# Side-chain requirements of a minibinder for bacterial hypoxanthine phosphoribosyltransferase

A surface that mixes hydrocarbon with charge poses a double problem: a binder must cover the nonpolar side chains while leaving the polar groups with partners or access to water. The site examined here, on a bacterial hypoxanthine phosphoribosyltransferase, is such a surface, formed by a helix, a strand and neighbouring loops. All structures and outcomes below come from computation, and none has been checked by experiment.

Target sequence: MSELVMRPLIPAAKLAERIATLGAEITRDYKGRKVTLIGVLKGSFVFLADLARAIDLECEIEFIGVSSYEGMHSTGQVRIQTDLTKDMEGQDIILVEDIIDTGTTIDYLSQVFALRKPRSLKVCSLLSKPEAHKTKLTIHYTGFEISKEFVVGYGLDYNGLYRNLPDLMQVVS

Starting sequence of the 71-residue minibinder: DLKEKILKVISEQLDKYGKGIKESALFNLIGDLLQLANEKEFEGLSDEEVDKKIEELAEKIKKKILEAKAQ

Initially, the binder's second helix sets Phe27 against target Ile80, Leu109, Val112 and Phe113, and Ile30 against target Val112, Leu115 and Arg116. Binder Asp15, Lys22, Glu23 and Asp32 form salt bridges with target Lys117, Asp83, Arg116 and Arg79, respectively. Every mutation is in the binder, and each variant is compared with its parent sequence, the best design up to that point.

## L26F

L26F is predicted to loosen the binder's hold on the target relative to the parent sequence. Leu26, in the second helix, rests against target Arg116; phenylalanine keeps that contact and also reaches target Leu115. The added contact does not explain the loss, though a rigid ring may fit less comfortably here than an aliphatic chain.

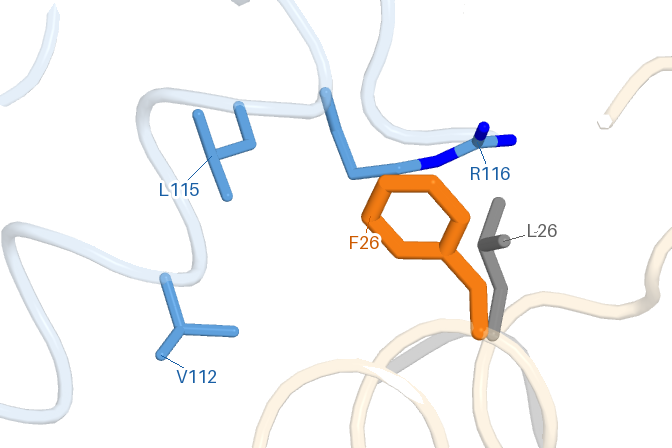
L26F beside target Val112, Leu115 and Arg116, with the old side chain gray, the new one orange and target residues blue. Each close-up shows one of several predicted models, with close polar atoms joined by dashes; the text follows the consensus of the predictions, so the two can differ.

## F27Y, D32S and L34A

Together, F27Y, D32S and L34A greatly reduce predicted engagement of the target. No reliable binding geometry emerges. Tyrosine brings a hydroxyl to a nonpolar patch, serine cannot reproduce the salt bridge to target Arg79, and alanine shortens a leucine that only grazes the target helix. Their effects cannot be separated.

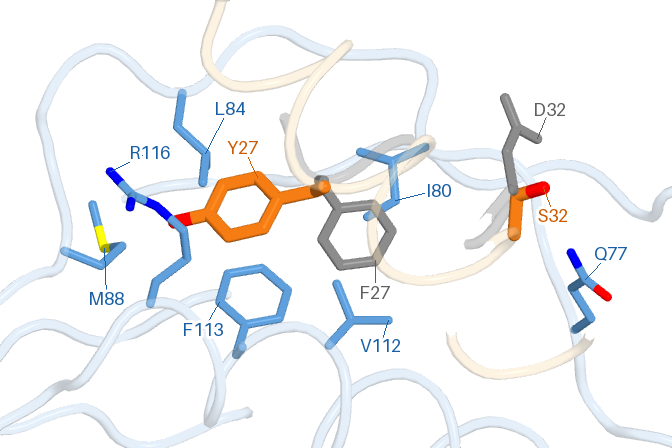
F27Y and D32S with target Gln77, Ile80, Val112 and Phe113.

## D15S, E23K and N28H

The variant carrying D15S, E23K and N28H is expected to bind far worse than the parent sequence. The model cannot place it with confidence. It gives up the acidic partners of target Lys117 and Arg116, and replaces the asparagine that hydrogen-bonds to the backbone of target Ile80. Lys23 might suit nearby target Asp87, but would be expected to repel Arg116.

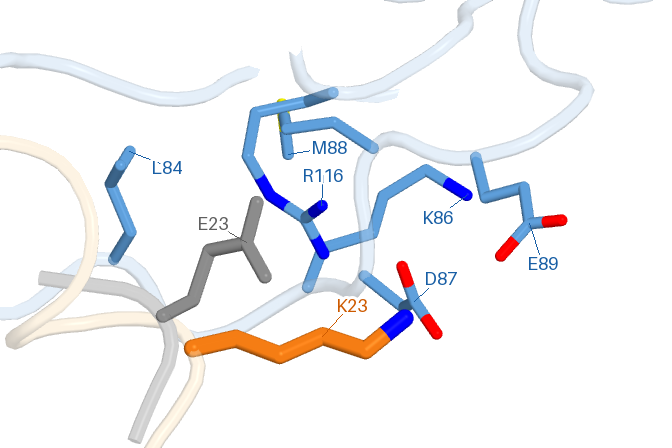
E23K, overlaid on the parent's pose, near target Leu84, Asp87, Met88 and Arg116.

## F27W, G31D and L34Q

F27W, G31D and L34Q jointly weaken predicted binding. With the pose uncertain, any explanation is inference: tryptophan may be too large for the space Phe27 occupies, while the other mutations bring a charge and an amide to second-helix positions that lightly brush the target around Tyr108.

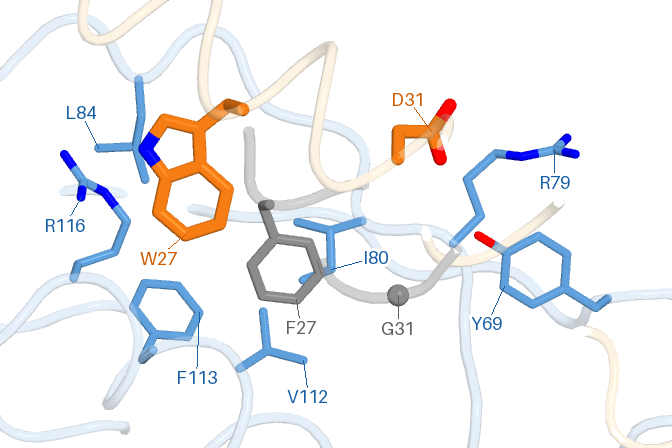
F27W and G31D among target Tyr69, Arg79, Ile80, Val112 and Phe113.

## L26M

The binder with L26M roughly matches the parent sequence in predicted binding. Methionine lies against target Arg116 as leucine does, although binder Glu23 loses its packing against that arginine. A flexible, nonaromatic chain seems acceptable here, but the starting sequence remains the parent.

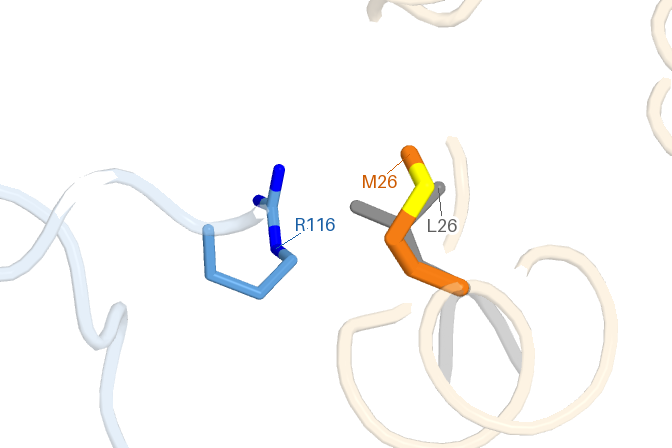
L26M next to target Arg116.

## E23L, N28S and I30E

For E23L, N28S and I30E, the predicted result is much worse binding. No dependable pose is found. Leucine cannot form the salt bridge to target Arg116, serine may fall short of the target Ile80 backbone, and glutamate puts a charge where isoleucine covers target Val112 and Leu115.

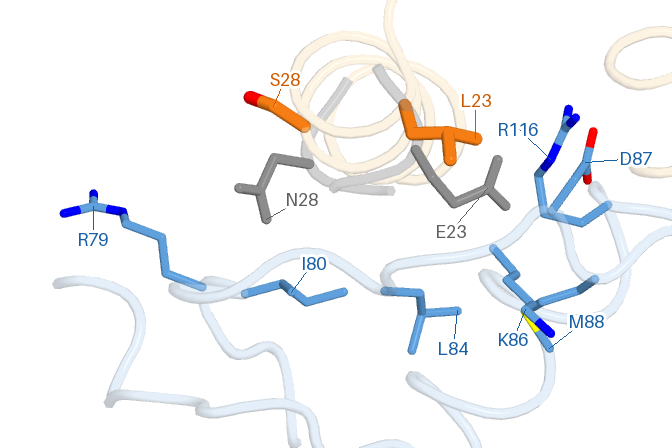
E23L and N28S with target Arg79, Ile80, Leu84 and Arg116.

## D15N, L26I and N28I

D15N, L26I and N28I leave the modelled hold on the target looser. In the first helix, Asn15 retains only a hydrogen bond to target Lys117 in place of a salt bridge. Ile26 still meets target Arg116, but Ile28, which has no polar side-chain group, loses the backbone hydrogen bond and hardly reaches target Ile80. Binder Phe27 trades target Leu109 for Leu84, Met88 and Arg116. The two diminished polar interactions plausibly account for the decline.

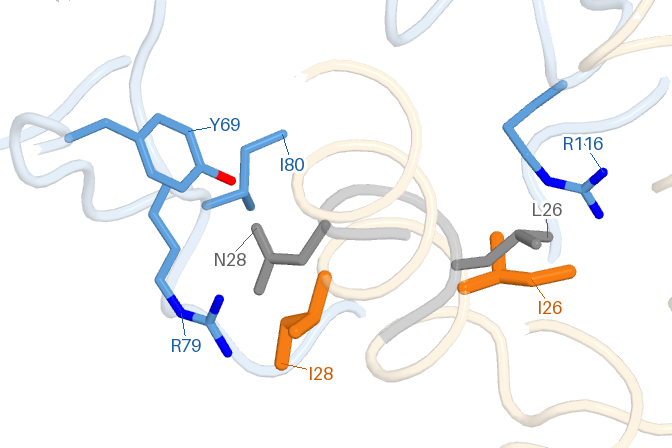
N28I and L26I near target Arg79, Ile80 and Arg116.

## F27G, I30S and L34W

With F27G, I30S and L34W, predicted target engagement falls. The binder's position is poorly defined. Glycine and serine strip away much of the hydrocarbon covering target Val112 and its neighbours, and tryptophan farther along the helix apparently cannot compensate.

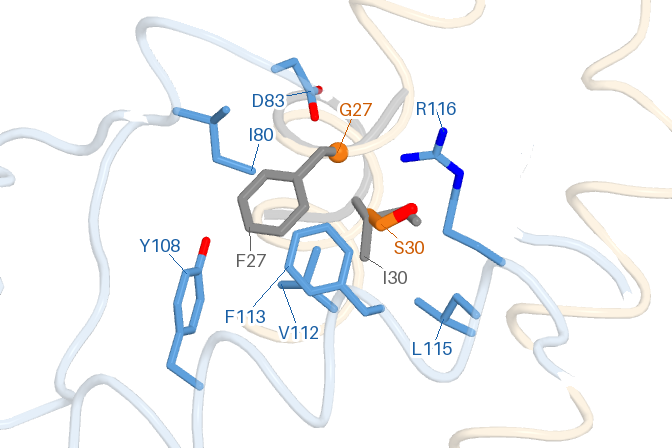
F27G and I30S facing target Ile80, Val112, Phe113 and Leu115.

## L26M, F27L and I61L

The variant combining L26M, F27L and I61L is predicted to bind better than the parent sequence. Leu27 keeps target Ile80, Val112 and Phe113, gives up Leu109, and gains Leu84 and Arg116. Met26 stays on target Arg116, while position 61, in the third helix, makes no lasting target contact as either isoleucine or leucine.

Elsewhere, binder Asn28 now packs against target Ile80, Asp32 hydrogen-bonds to target Gln77, and Leu34 reaches target Leu115, although Gln35 leaves target Tyr69. Leucine at 27 may let the helix seat more snugly. L26M alone was neutral, but F27L and I61L are never separated, so the credit is uncertain. All three are carried forward.

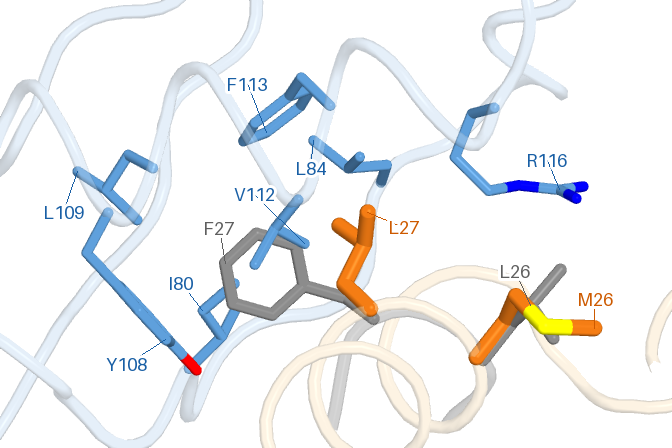
F27L and L26M with target Ile80, Leu84, Val112, Phe113 and Arg116.

## K3R, D15E and L34N

K3R, D15E and L34N are predicted to weaken binding severely. In the first helix, Arg3 turns a marginal contact with target Gln111 into a hydrogen bond, and Glu15 preserves the salt bridge to target Lys117. Asn34, however, loses leucine's packing against target Leu115, making it the likeliest culprit, though it is not tested alone.

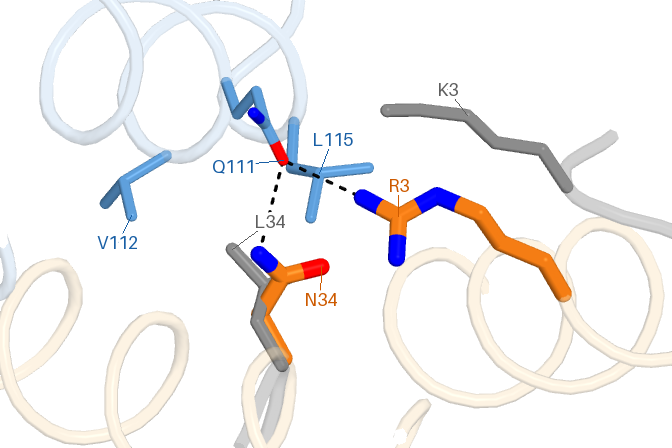
L34N and K3R near target Gln111, Val112 and Leu115.

## D1S, L7K and G18A

The binder with D1S, L7K and G18A is expected to outbind the parent sequence. Loop positions 1 and 18 have no persistent target contact before or after. Lys7, in the first helix, touches target Leu115 as leucine did, presumably through its methylene groups. The contacts do not explain the gain. This variant becomes the parent.

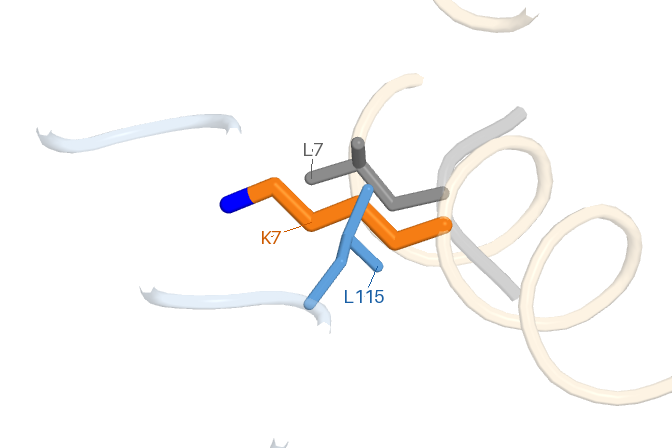
L7K beside target Leu115.

## L27V, N28Y and G31Y

L27V, N28Y and G31Y mean far poorer predicted binding. The shorter Val27 touches only target Leu84 and Val112, abandoning Ile80, Phe113 and Arg116. Tyr28 contacts target Ile80 without the backbone hydrogen bond, and Tyr31 presses against target Val78, Ile80, Tyr108 and Val112. The pose shifts, and hydrogen bonds from binder Ser11 to target Lys117 and from Glu23 to the target Met88 backbone disappear. The new rings may wedge the helix out of place.

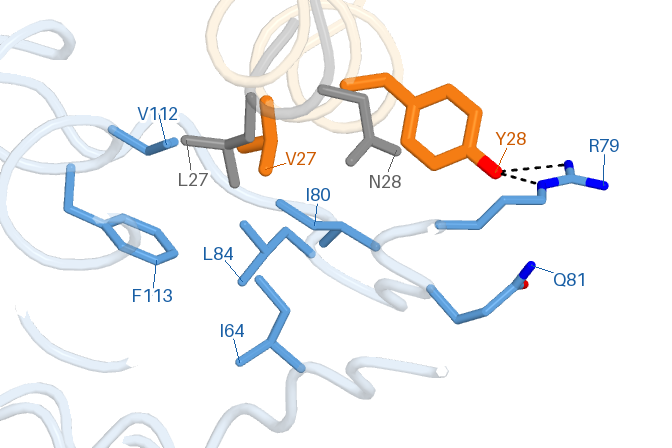
L27V and N28Y with target Ile80, Leu84, Val112 and Phe113.

## I30Y, D32N and L34I

I30Y, D32N and L34I leave the predicted hold much looser. Tyr30 retains isoleucine's partners and adds a hydrogen bond to target Arg116. Asn32 still hydrogen-bonds to target Gln77, and Ile34 keeps target Gln111, Val112 and Leu115. On target Leu115, binder Ile10 takes over from Lys7. Such well-preserved contacts offer no clear reason for so large a loss.

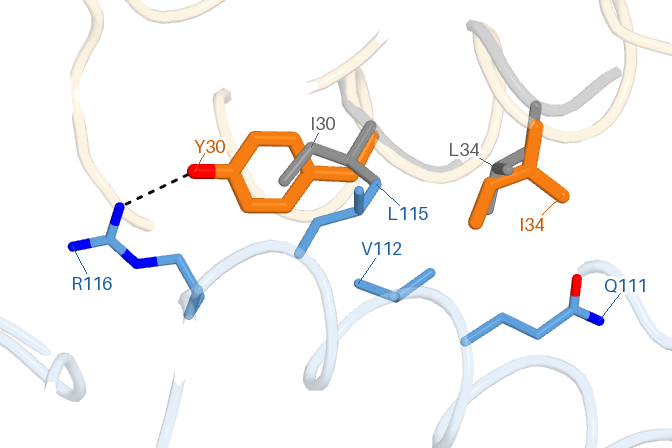
I30Y and L34I against target Gln111, Val112, Leu115 and Arg116.

## I30F

I30F sharply reduces predicted engagement of the target. Whereas isoleucine sits against target Val112, Leu115 and Arg116, the phenylalanine variant has no trustworthy pose. This single mutation suggests that shape matters here beyond hydrophobicity, and that the ring of Tyr30 may have burdened the preceding variant.

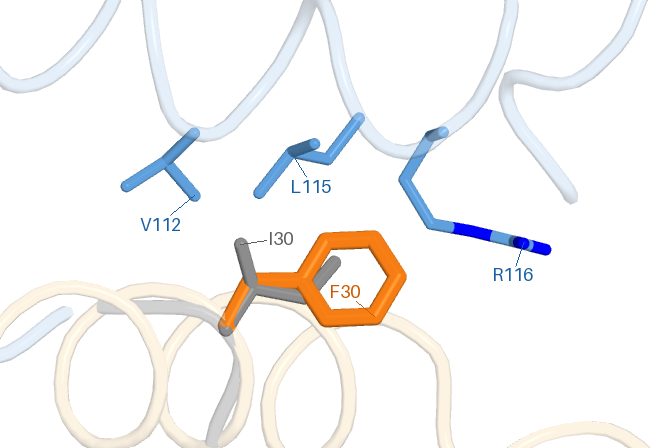
I30F with target Val112, Leu115 and Arg116.

## S24G

Relative to the parent sequence, the S24G variant is predicted to bind better. Ser24, in the second helix, touches and hydrogen-bonds to target Asp83; glycine merely skims target Thr82 and Leu84. Binder Glu23 gains target Thr85 while losing its packing on Asp87 and its hydrogen bond to the Met88 backbone, and Ile10 replaces Lys7 on target Leu115. Removing the side chain may let the helix settle better against the target loop, outweighing the lost hydrogen bonds. S24G is retained.

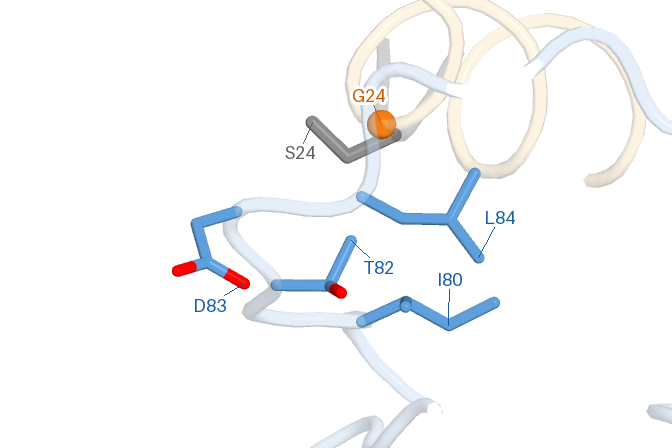
S24G near target Thr82, Asp83 and Leu84.

## S11W, E23Y and I30E

S11W, E23Y and I30E greatly weaken modelled binding. Trp11 exchanges serine's hydrogen bond to target Lys117 for packing and a bond to the target Leu115 backbone. Tyr23 hydrogen-bonds to the target Lys86 backbone but forfeits the salt bridge to target Arg116. Glu30 takes over that bridge while leaving target Val112. Binder Asp15 also loses its salt bridge, and Met26 its packing. The new polar contacts apparently cannot repay these losses.

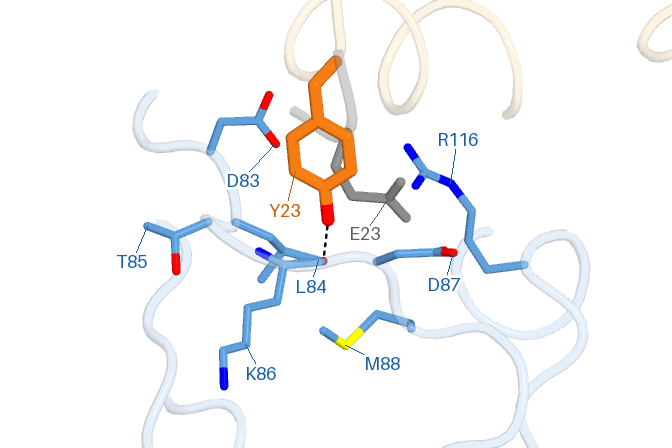
E23Y among target Leu84, Lys86, Asp87 and Arg116.

## M26L, N28S and I30V

The binder with M26L, N28S and I30V is predicted to fall far short of the parent sequence. Leu26 maintains contact with target Arg116, but Val30 no longer reaches it, and Ser28 loses the hydrogen bond to the target Ile80 backbone. Binder Ser11 also loses its bond to target Lys117. Since leucine and methionine were earlier interchangeable at 26, the two shortened side chains are the more probable causes.

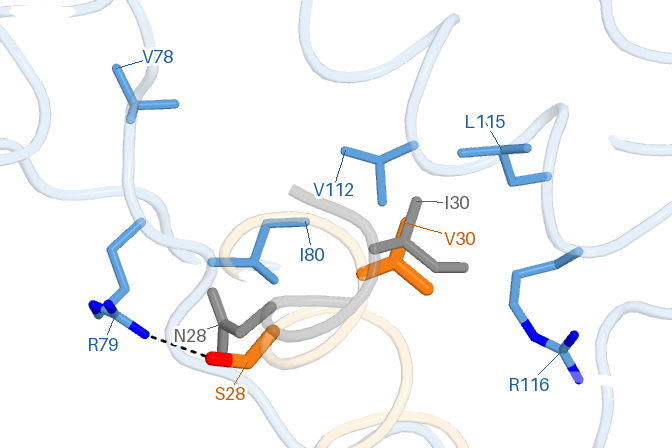
I30V and N28S with target Ile80, Val112, Leu115 and Arg116.

## What the target asks of a binder

The best design combines D1S, L7K, G18A, S24G, L26M, F27L and I61L. It is predicted to bind far better than the starting sequence, with a confidently modelled interface.

Final sequence: SLKEKIKKVISEQLDKYAKGIKEGAMLNLIGDLLQLANEKEFEGLSDEEVDKKIEELAEKLKKKILEAKAQ

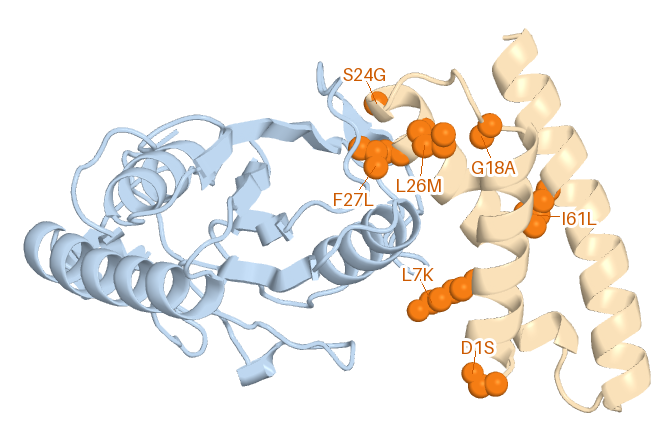
The final complex, with the target pale blue, the binder pale orange and side chains that differ from the start as orange spheres.

The predictions favor an aliphatic face on the binder's second helix: Leu27 against target Ile80, Val112 and Phe113, Ile30 against target Val112, Leu115 and Arg116, and Leu34 against target Gln111, Val112 and Leu115. Leucine or methionine suits position 26, and glycine is preferred to serine at 24.

Around this face, the favored design pairs binder Glu23 with target Arg116, Asp15 and Ser11 with target Lys117, and Asn28 with the target Ile80 backbone. Binder Asp32 and Gln35 hydrogen-bond to target Gln77 and Thr75.

The clearest thing to avoid is phenylalanine at 26 or 30. Evidence from combined mutations also argues, less firmly, against smaller or polar residues at 27, 30 and 34, bulk at 31, and replacing Glu23 or Asn28. Added contacts often accompany poorer predicted binding, so a side chain's fit appears to matter more than how much of the target it touches.